Interviewer: An arginine on a strand of the target meets both chains of this antibody Fv. The target is a transcriptional repressor from Alphaproteobacteria: MRDGLTRNETEVLALLRAADGPMSAYQLLSQMQHGPGAVAPPTVYRALKGLEDAGLVRKIETLRAWAAVKTDASGVVVICDDCGTVRTVTAPNLFETLHQSLEAEGFTEARQTIEVHGSCSDCTAGHRA

The starting design is: VH: QVQLQESGPGLVKPSQTLSLTCSFSGFSLRSSHHAVGWIRQPSGKGLEWLAHIDGKGNTDYNPSLKSRLTISKDTSKNQVSLKITSVTAADTAVYFCAHYLAGHYDFQYWGQGTLVTVSS VL: DIQMTQSTSSLSASVGDRVTITCRASQSTSAEVNWYQQKPGKAVKLLIYYVSVLESGVPSRFSGSGSGTDYTLTISSLQQEDFATYFCQQYYNNQFTFGQGTKLEIK

Predicted complex (target, then binder):
């Protein structure tokens, strides 16, 4: 068991925390400081897996991209299809109710992922109908 | 649910300009997360990538065809267009449009394809 | 020029067989080889991306492997619905390049 983050995990997490939205493994690789062939895609995927297991990042499944966990890993992900902004909306009663319903059906869940696509208020306010 | 559909003229005469339209749903090219590419397949042959355009408007073209290709988008209509100038019989093919996520390099969802025949 | 070569254009097999389809890149490139299935009258279907990752909904009998210039798609126990043409593809130097295809036929 390692006691802390690896060098690559630290850099990936810093990039995700600084980013305006989720990033793919290849976008992360592009921004990591390296010469030709210095860091390969599998290295970035391994770092993302380690960070996810530590609860520090989450995968946005519909985008195959990753975001830093800021407040609650179990929130609803909302995605603006107009500008690409991704946010997390906290909905603990929704997730708790879903968990209890699945337990009642005898299903043991591993994780819950809810992603919603729509338009954010900034894009709706600025949109000429 | 991501869906794409190609439309085109069916028949085009040599030397003319071929115009193709990809209409799609389930994603938007206003978003920087998405991209659309064009791929063609002559009868009984392999697949050939032609061009792509992403939500930021960045484009790339197959270098062997670049001088004849123009890709563009109309984000309000959820459409991408491809023009191929000075067509010959070698441009006879089924033309596909396909979606991929920006920052990825696999075509995740494809249209059914539209046949274009170049013949006098 | 970057080329993807599928040296076998046609392969005959029976239901239940283990089938391997190969693809060779002209240059040792990244691990960004993808595999597609095409059936007549159907949209092209992504099977495998990033060499070995199954696309959602793809049966586990499909697997991918490889590195450097040599890549394979394996079907561990061939089913009736798997008879199709299979294409490999890579992205390198801002270009998408497909193999010529391997048609898998009923023996």
């Amino acid at each position: 068991m390692r006691d802390g983050l690896t060098r690559n995990e630290t850099e990936v997490l810093a990039l995700l925390r600084a980013a305006d939205g989720p990033m793919s493994a290849y976008q992360l690789l592009s921004q990591m400081q390296h010469g030709p062939g210095a860091v390969a895609p599998p290295t970035v995927y391994r770092a993302l897996k380690g960070l996810e297991d530590a609860g520090l990042v989450r995968k946005i499944e519909t985008l195959r991209a990753w975001a830093a966990v800021k407040t609650d890993a179990s929130g609803v992900v909302v995605i603006c299809d107009d500008c690409g902004t991704v946010r997390t909306v906290t909905a603990p009663n929704l997730f708790e109710t879903l968990h209890q319903s699945l337990e009642a059906e005898g299903f043991t869940e591993a994780r819950q992922t809810i992603e919603v696509h729509g338009s954010c208020s900034d894009c709706t306010a600025g949109h000429r109908a | 649910q991501v869906q794409l559909q190609e439309s085109g003229p069916g028949l085009v005469k040599p030397s003319q300009t071929l115009s193709l339209t990809c209409s799609f749903s389930g994603f938007s090219l206003r978003s920087s997360h998405h991209a659309v590419g064009w791929i063609r397949q002559p009868s009984g042959k392999g697949l050939e990538w032609l061009a792509h355009i992403d939500g930021k408007g960045n484009t790339d073209y197959n270098p062997s065809l670049k001088s004849r290709l123009t890709i563009s988008k109309d984000t309000s209509k959820n459409q991408v267009s491809l023009k191929i100038t000075s067509v010959t019989a070698a441009d006879t093919a089924v033309y596909f449009c396909a979606h991929y996520l920006a920052g990825h390099y696999d075509f995740q969802y494809w249209g059914q394809g539209t046949l274009v025949t170049v013949s006098s | 020029d970057i080329q993807m070569t599928q040296s076998t254009s046609s392969l005959s097999a029976s239901v239940g067989d283990r089938v391997t389809i190969t693809c060779r890149a002209s240059q040792s490139t990244s691990a960004e080889v993808n595999w597609y299935q095409q059936k007549p009258g159907k949209a092209v279907k992504l099977l495998i991306y990033y060499v070995s990752v199954l696309e959602s909904g793809v049966p586990s009998r499909f697997s991918g492997s490889g590195s450097g210039t040599d890549y394979t798609l394996t079907i561990s126990s061939l089913q009736q619905e798997d008879f199709a043409t299979y294409f490999c593809q890579q992205y390198y130097n801002n270009q998408f390049t497909f193999g010529q295809g391997t048609k898998l036929e009923i023996k």

How are its mutants judged?

Designer: Every structure and every change in binding is a computed prediction, with nothing measured at the bench. Each mutant is built on the current lead and compared with it. Numbering is sequential along each chain; antibody residues are marked heavy-chain or light-chain, and the rest are the target's.

Interviewer: What does heavy-chain p.Ser32Pro do in CDR-H1?

Designer: It ranks better and becomes the current lead. The serine has no stable contact, whereas proline rests against target Cys83 and Gly84. Its ring probably supplies a compact surface and steadies the loop.

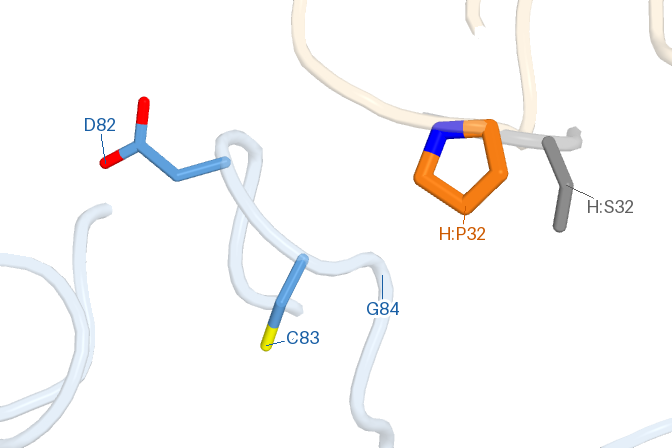
Heavy-chain p.Ser32Pro beside Cys83 and Gly84, with the old side chain gray, the new one orange and target residues blue. Throughout, dashed lines are the polar contacts of just the one model drawn; a bond that most other predictions lack is treated as absent in the text.

Interviewer: And heavy-chain p.Ser31Phe with light-chain p.Tyr50Trp, in CDR-L2?

Designer: That mutant ranks far worse and is dropped. Heavy-chain Ser31 hydrogen-bonds backbone to backbone with Asp81, while light-chain Tyr50 fits among Ala25, Tyr26, Pro41 and Tyr45. Larger rings may crowd either spot, but no reliable complex is predicted to show which.

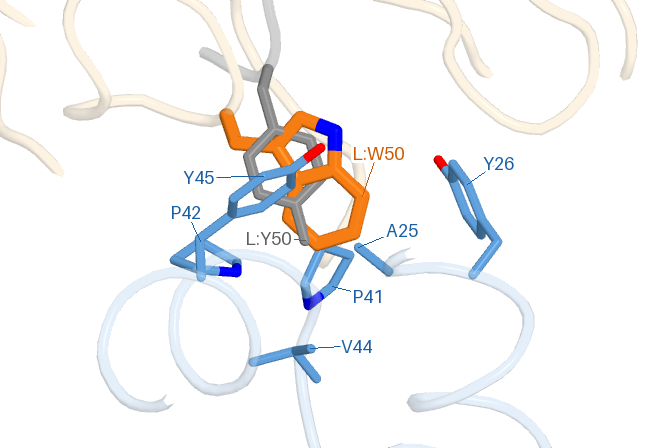
Light-chain p.Tyr50Trp near Ala25, Tyr26, Pro41 and Tyr45.

Interviewer: What about heavy-chain p.Gly103Asn/p.His104Asn in CDR-H3?

Designer: The pair ranks better, and both are carried forward. Heavy-chain Asn103 keeps glycine's backbone hydrogen bond to Ser24 and adds contact with Gln27. Heavy-chain Asn104 stays against Arg64 but gives up histidine's contact with Ser24 and its bonds to the Leu63 and Arg64 backbones. Heavy-chain Leu101 also leaves Arg64. Reaching Gln27 may outweigh those losses, though neither substitution can be credited alone.

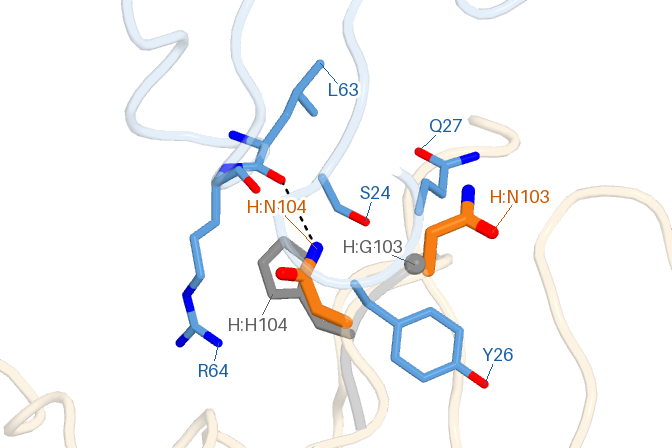
Heavy-chain p.Gly103Asn/p.His104Asn with Ser24, Gln27, Leu63 and Arg64.

Interviewer: How does heavy-chain p.Asn104Tyr fare?

Designer: It ranks far worse, so asparagine stays. Where that small amide lies against Arg64, tyrosine leaves the antibody without a dependable placement. Histidine is accommodated here, so the trouble may be tyrosine's greater length more than its having a ring.

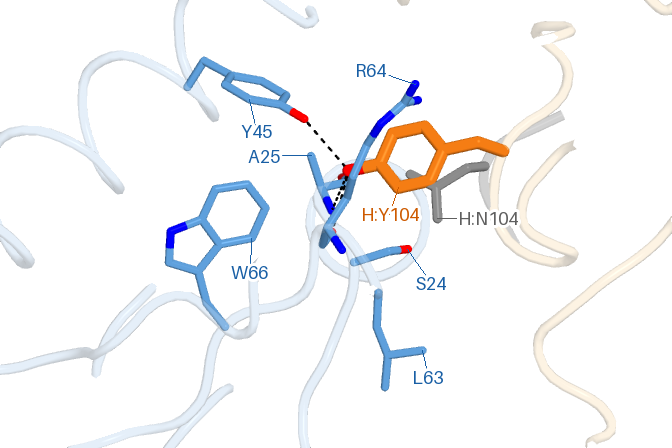
Heavy-chain p.Asn104Tyr near Ser24, Leu63 and Arg64.

Interviewer: And heavy-chain p.Asn103Gln/p.Asn104Leu?

Designer: This also ranks far worse and is discarded. The asparagines engage Ser24, Gln27 and Arg64, but the mutant's docking is too uncertain to read. A longer amide or a branched hydrocarbon may fit this polar patch poorly.

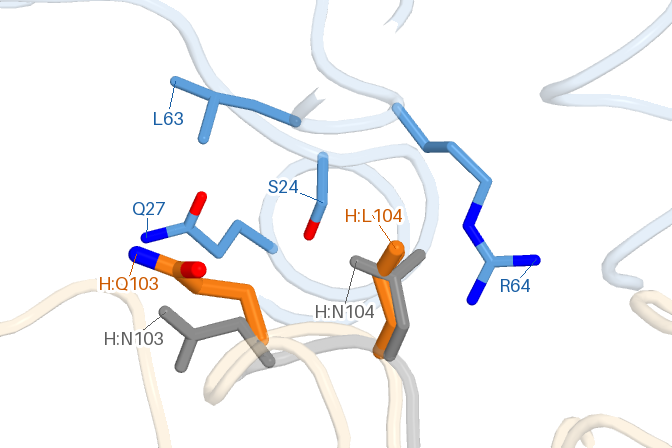
Heavy-chain p.Asn103Gln/p.Asn104Leu beside Ser24, Gln27 and Arg64.

Interviewer: What of heavy-chain p.Arg30Tyr/p.Ser31Lys with light-chain p.Tyr91Trp, in CDR-L3?

Designer: The current lead stands, as these rank far worse. They remove the arginine that pairs with Asp82, replace the serine against Asp81, and enlarge a ring that only grazes Tyr26. Without a trustworthy complex, the cause remains open.

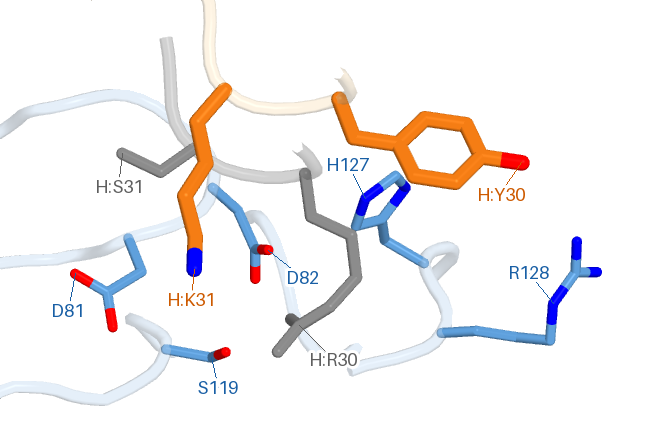
Heavy-chain p.Arg30Tyr/p.Ser31Lys near Asp81 and Asp82.

Interviewer: Take heavy-chain p.His33Tyr with light-chain p.Ser30Tyr/p.Glu32Tyr, in CDR-L1.

Designer: The ranking is about level, and none is kept. Heavy-chain Tyr33 preserves histidine's contacts with Leu63 and Gly84 and adds Ile79. Light-chain Tyr30 newly reaches Ala38, and light-chain Tyr32 extends beyond Tyr26 to Ala25, Leu29 and Pro41. However, light-chain Tyr50 and Val51 lose their packing against Pro41, so neighbours may be competing for one surface.

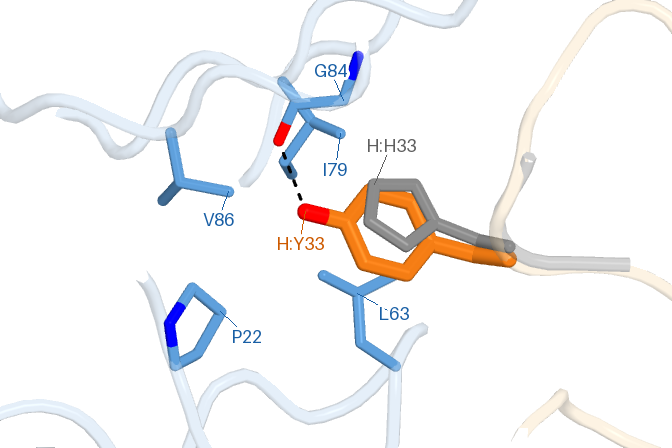
Heavy-chain p.His33Tyr with Leu63, Ile79 and Gly84.

Interviewer: And heavy-chain p.Pro32Leu/p.Asn104Ser with light-chain p.Ser52Met?

Designer: They rank worse and are left behind. Leucine keeps Cys83 but loses Gly84, and the shorter heavy-chain Ser104 scarcely reaches Arg64. Methionine gains Pro42 and Tyr45, apparently too little to compensate.

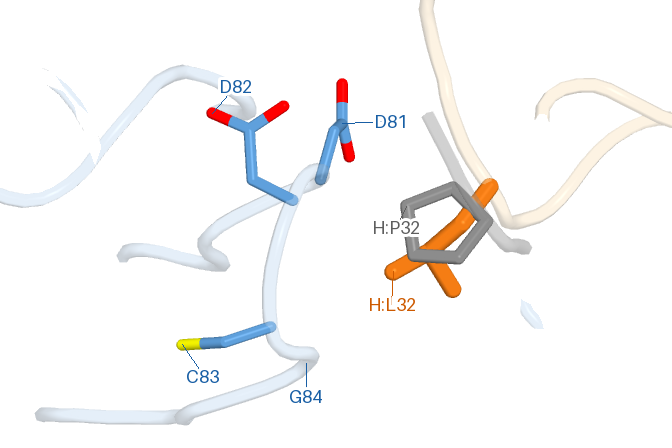
Heavy-chain p.Pro32Leu beside Cys83 and Gly84.

Interviewer: What happens with heavy-chain p.Asn103Gly/p.Asn104His/p.Gln108Glu?

Designer: It ranks worse, so the asparagines remain. Histidine regains its bonds to the target backbone, but glycine loses Gln27. Heavy-chain Glu108, like the glutamine, only skims Arg64, and light-chain Glu55 loses its salt bridge to that arginine. This fits a preference for the asparagine pair, although the added charge may also matter.

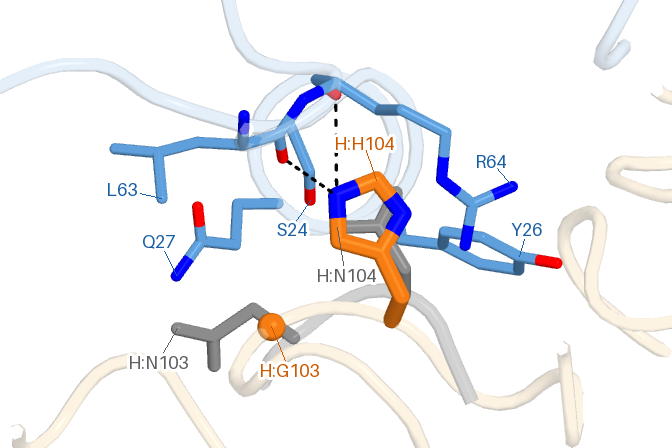
Heavy-chain p.Asn103Gly/p.Asn104His with Ser24, Gln27, Leu63 and Arg64.

Interviewer: How about heavy-chain p.Arg30His/p.Ser31Lys/p.Asn103Thr?

Designer: That combination ranks far worse and is set aside. The replaced residues contact Asp82, Asp81, Ser24 and Gln27, and no credible arrangement emerges without them. Lysine near two aspartates looks attractive, but may disturb the serine's close backbone pairing. The other substitutions could also contribute.

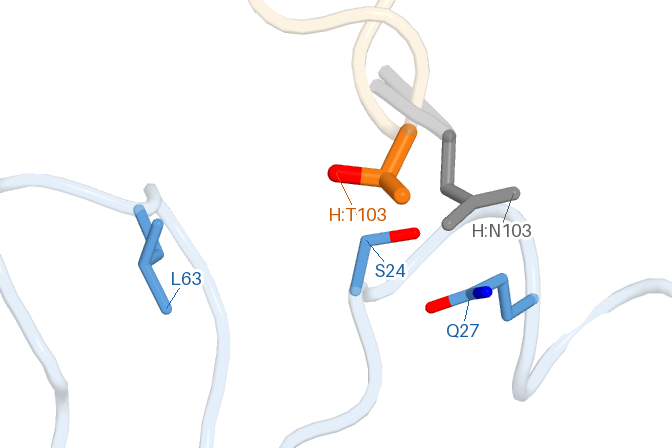
Heavy-chain p.Asn103Thr near Ser24 and Gln27.

Interviewer: And heavy-chain p.Arg30Tyr with light-chain p.Ser30Ile/p.Val53Ile?

Designer: This one ranks worse and is not adopted. Tyrosine trades the Asp82 salt bridge for a glancing contact. Light-chain Ile30 gains Gln33, and light-chain Ile53 lies against Tyr45 as valine does. The lost charge pair is a possible cause, but it is not isolated.

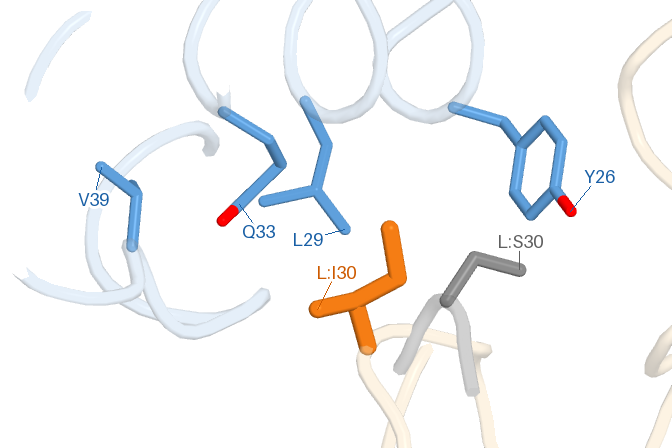
Light-chain p.Ser30Ile near Leu29, Gln33 and Val39.

Interviewer: What does heavy-chain p.Ser31Arg/p.Asp106Gly give?

Designer: A mutant that ranks far worse, leaving the current lead in place. It puts a long side chain beside Asp81 and removes a salt bridge to Arg64. Either could hurt, and the predicted complex is too doubtful to separate them.

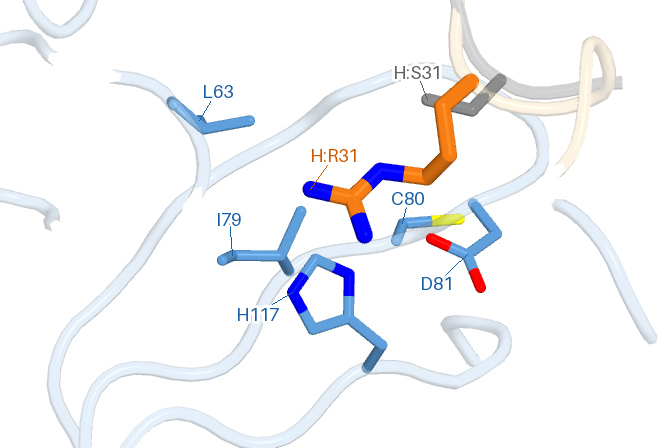
Heavy-chain p.Ser31Arg, laid onto the earlier design's pose, near Ile79, Cys80 and Asp81.

Interviewer: Consider heavy-chain p.Leu101Gln/p.Asp106Trp with light-chain p.Glu32Ala.

Designer: It ranks worse and goes no further. Glutamine keeps Leu63 and bonds to the Thr62 backbone, while alanine keeps Tyr26 and adds Pro41. Tryptophan lies against Tyr26 and Arg64 but cannot form aspartate's salt bridge. Extra packing may be a poor exchange for balancing that arginine's charge.

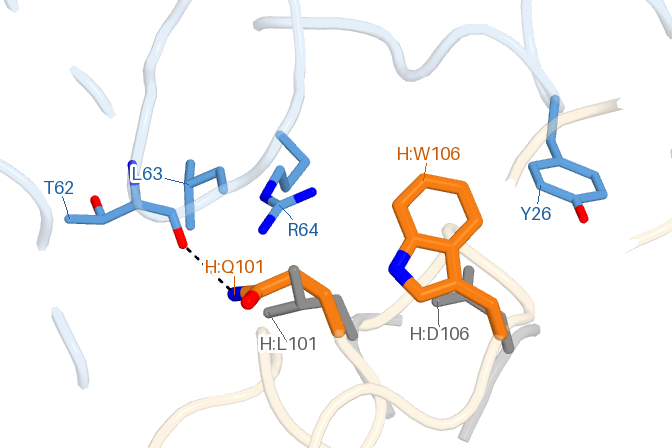
Heavy-chain p.Leu101Gln/p.Asp106Trp with Tyr26, Thr62, Leu63 and Arg64.

Interviewer: And heavy-chain p.Arg30Lys with light-chain p.Glu32Tyr/p.Tyr50Gly?

Designer: Together they rank better, making a new current lead. Light-chain Tyr32 keeps Tyr26, adds Ala25 and hydrogen-bonds to Tyr45. Glycine surrenders most of light-chain Tyr50's contacts, while light-chain Val51 gains Pro42. Removing one ring plausibly makes room for the other, though no mutant isolates that effect. The lysine hardly meets Asp82, so that salt bridge appears dispensable here.

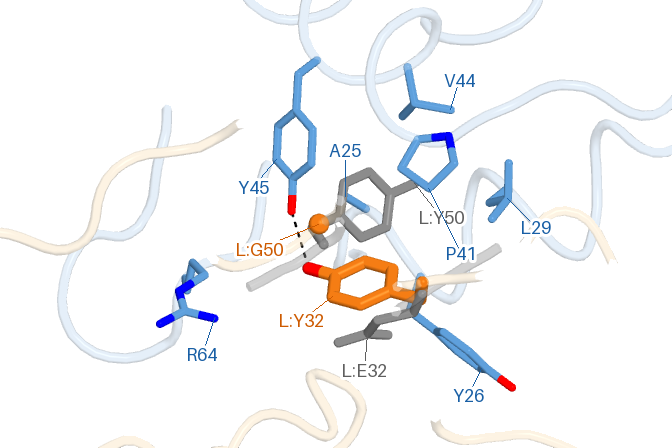
Light-chain p.Glu32Tyr/p.Tyr50Gly among Ala25, Tyr26, Pro41 and Tyr45.

Interviewer: What about heavy-chain p.Pro32Thr/p.His33Trp with light-chain p.Ser30Trp?

Designer: It ranks much the same and is not retained. Threonine exchanges proline's packing for a backbone hydrogen bond with Asp81. Heavy-chain Trp33 adds Pro22 and Ile79 but loses the bond to Gly84. Light-chain Trp30 turns faint contacts into packing along Tyr26, Leu29, target Ser30 and Gln33. Gains and losses may cancel.

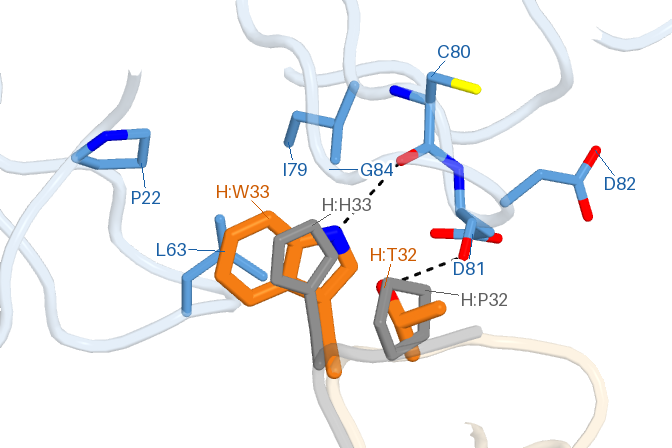
Heavy-chain p.Pro32Thr/p.His33Trp with Pro22, Ile79, Asp81 and Gly84.

Interviewer: Which design comes out on top?

Designer: The one carrying heavy-chain p.Arg30Lys/p.Ser32Pro/p.Gly103Asn/p.His104Asn and light-chain p.Glu32Tyr/p.Tyr50Gly. It ranks far better than the start, with a confidently predicted interface: VH: QVQLQESGPGLVKPSQTLSLTCSFSGFSLKSPHHAVGWIRQPSGKGLEWLAHIDGKGNTDYNPSLKSRLTISKDTSKNQVSLKITSVTAADTAVYFCAHYLANNYDFQYWGQGTLVTVSS VL: DIQMTQSTSSLSASVGDRVTITCRASQSTSAYVNWYQQKPGKAVKLLIYGVSVLESGVPSRFSGSGSGTDYTLTISSLQQEDFATYFCQQYYNNQFTFGQGTKLEIK

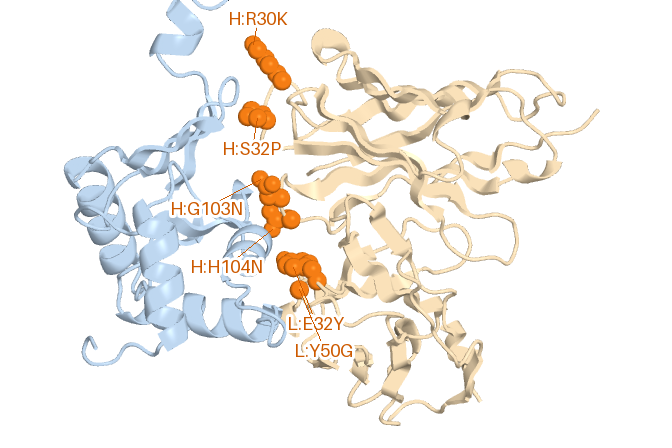
The whole final complex, with the target pale blue, the binder pale orange and side chains that differ from the start as orange spheres.

Interviewer: So what does this target want from a binder?

Designer: The predictions favor surrounding Arg64 with carboxylates, from heavy-chain Asp106 and light-chain Glu55, plus packing from light-chain Tyr49. Nearby they favor small amides, with heavy-chain Asn103 meeting Ser24 and Gln27, and heavy-chain Asn104 meeting Leu63 and Arg64.

Along the Asp81 to Gly84 loop, they favor a close fit from heavy-chain Ser31, Pro32 and His33, combining backbone hydrogen bonds with compact packing. Heavy-chain Leu101 covers the hydrophobic Leu63. At the helices, Tyr26 takes aromatic partners in heavy-chain Tyr105 and light-chain Tyr32 and Tyr91, with glycine at light-chain position 50 and small valines against Pro41, Pro42 and Tyr45.

They disfavor tyrosine at heavy-chain position 104. Every mutant that enlarges heavy-chain Ser31 or removes heavy-chain Asp106 also ranks lower, though always alongside other substitutions. Adding large rings simply to gain contacts brings no dependable predicted benefit.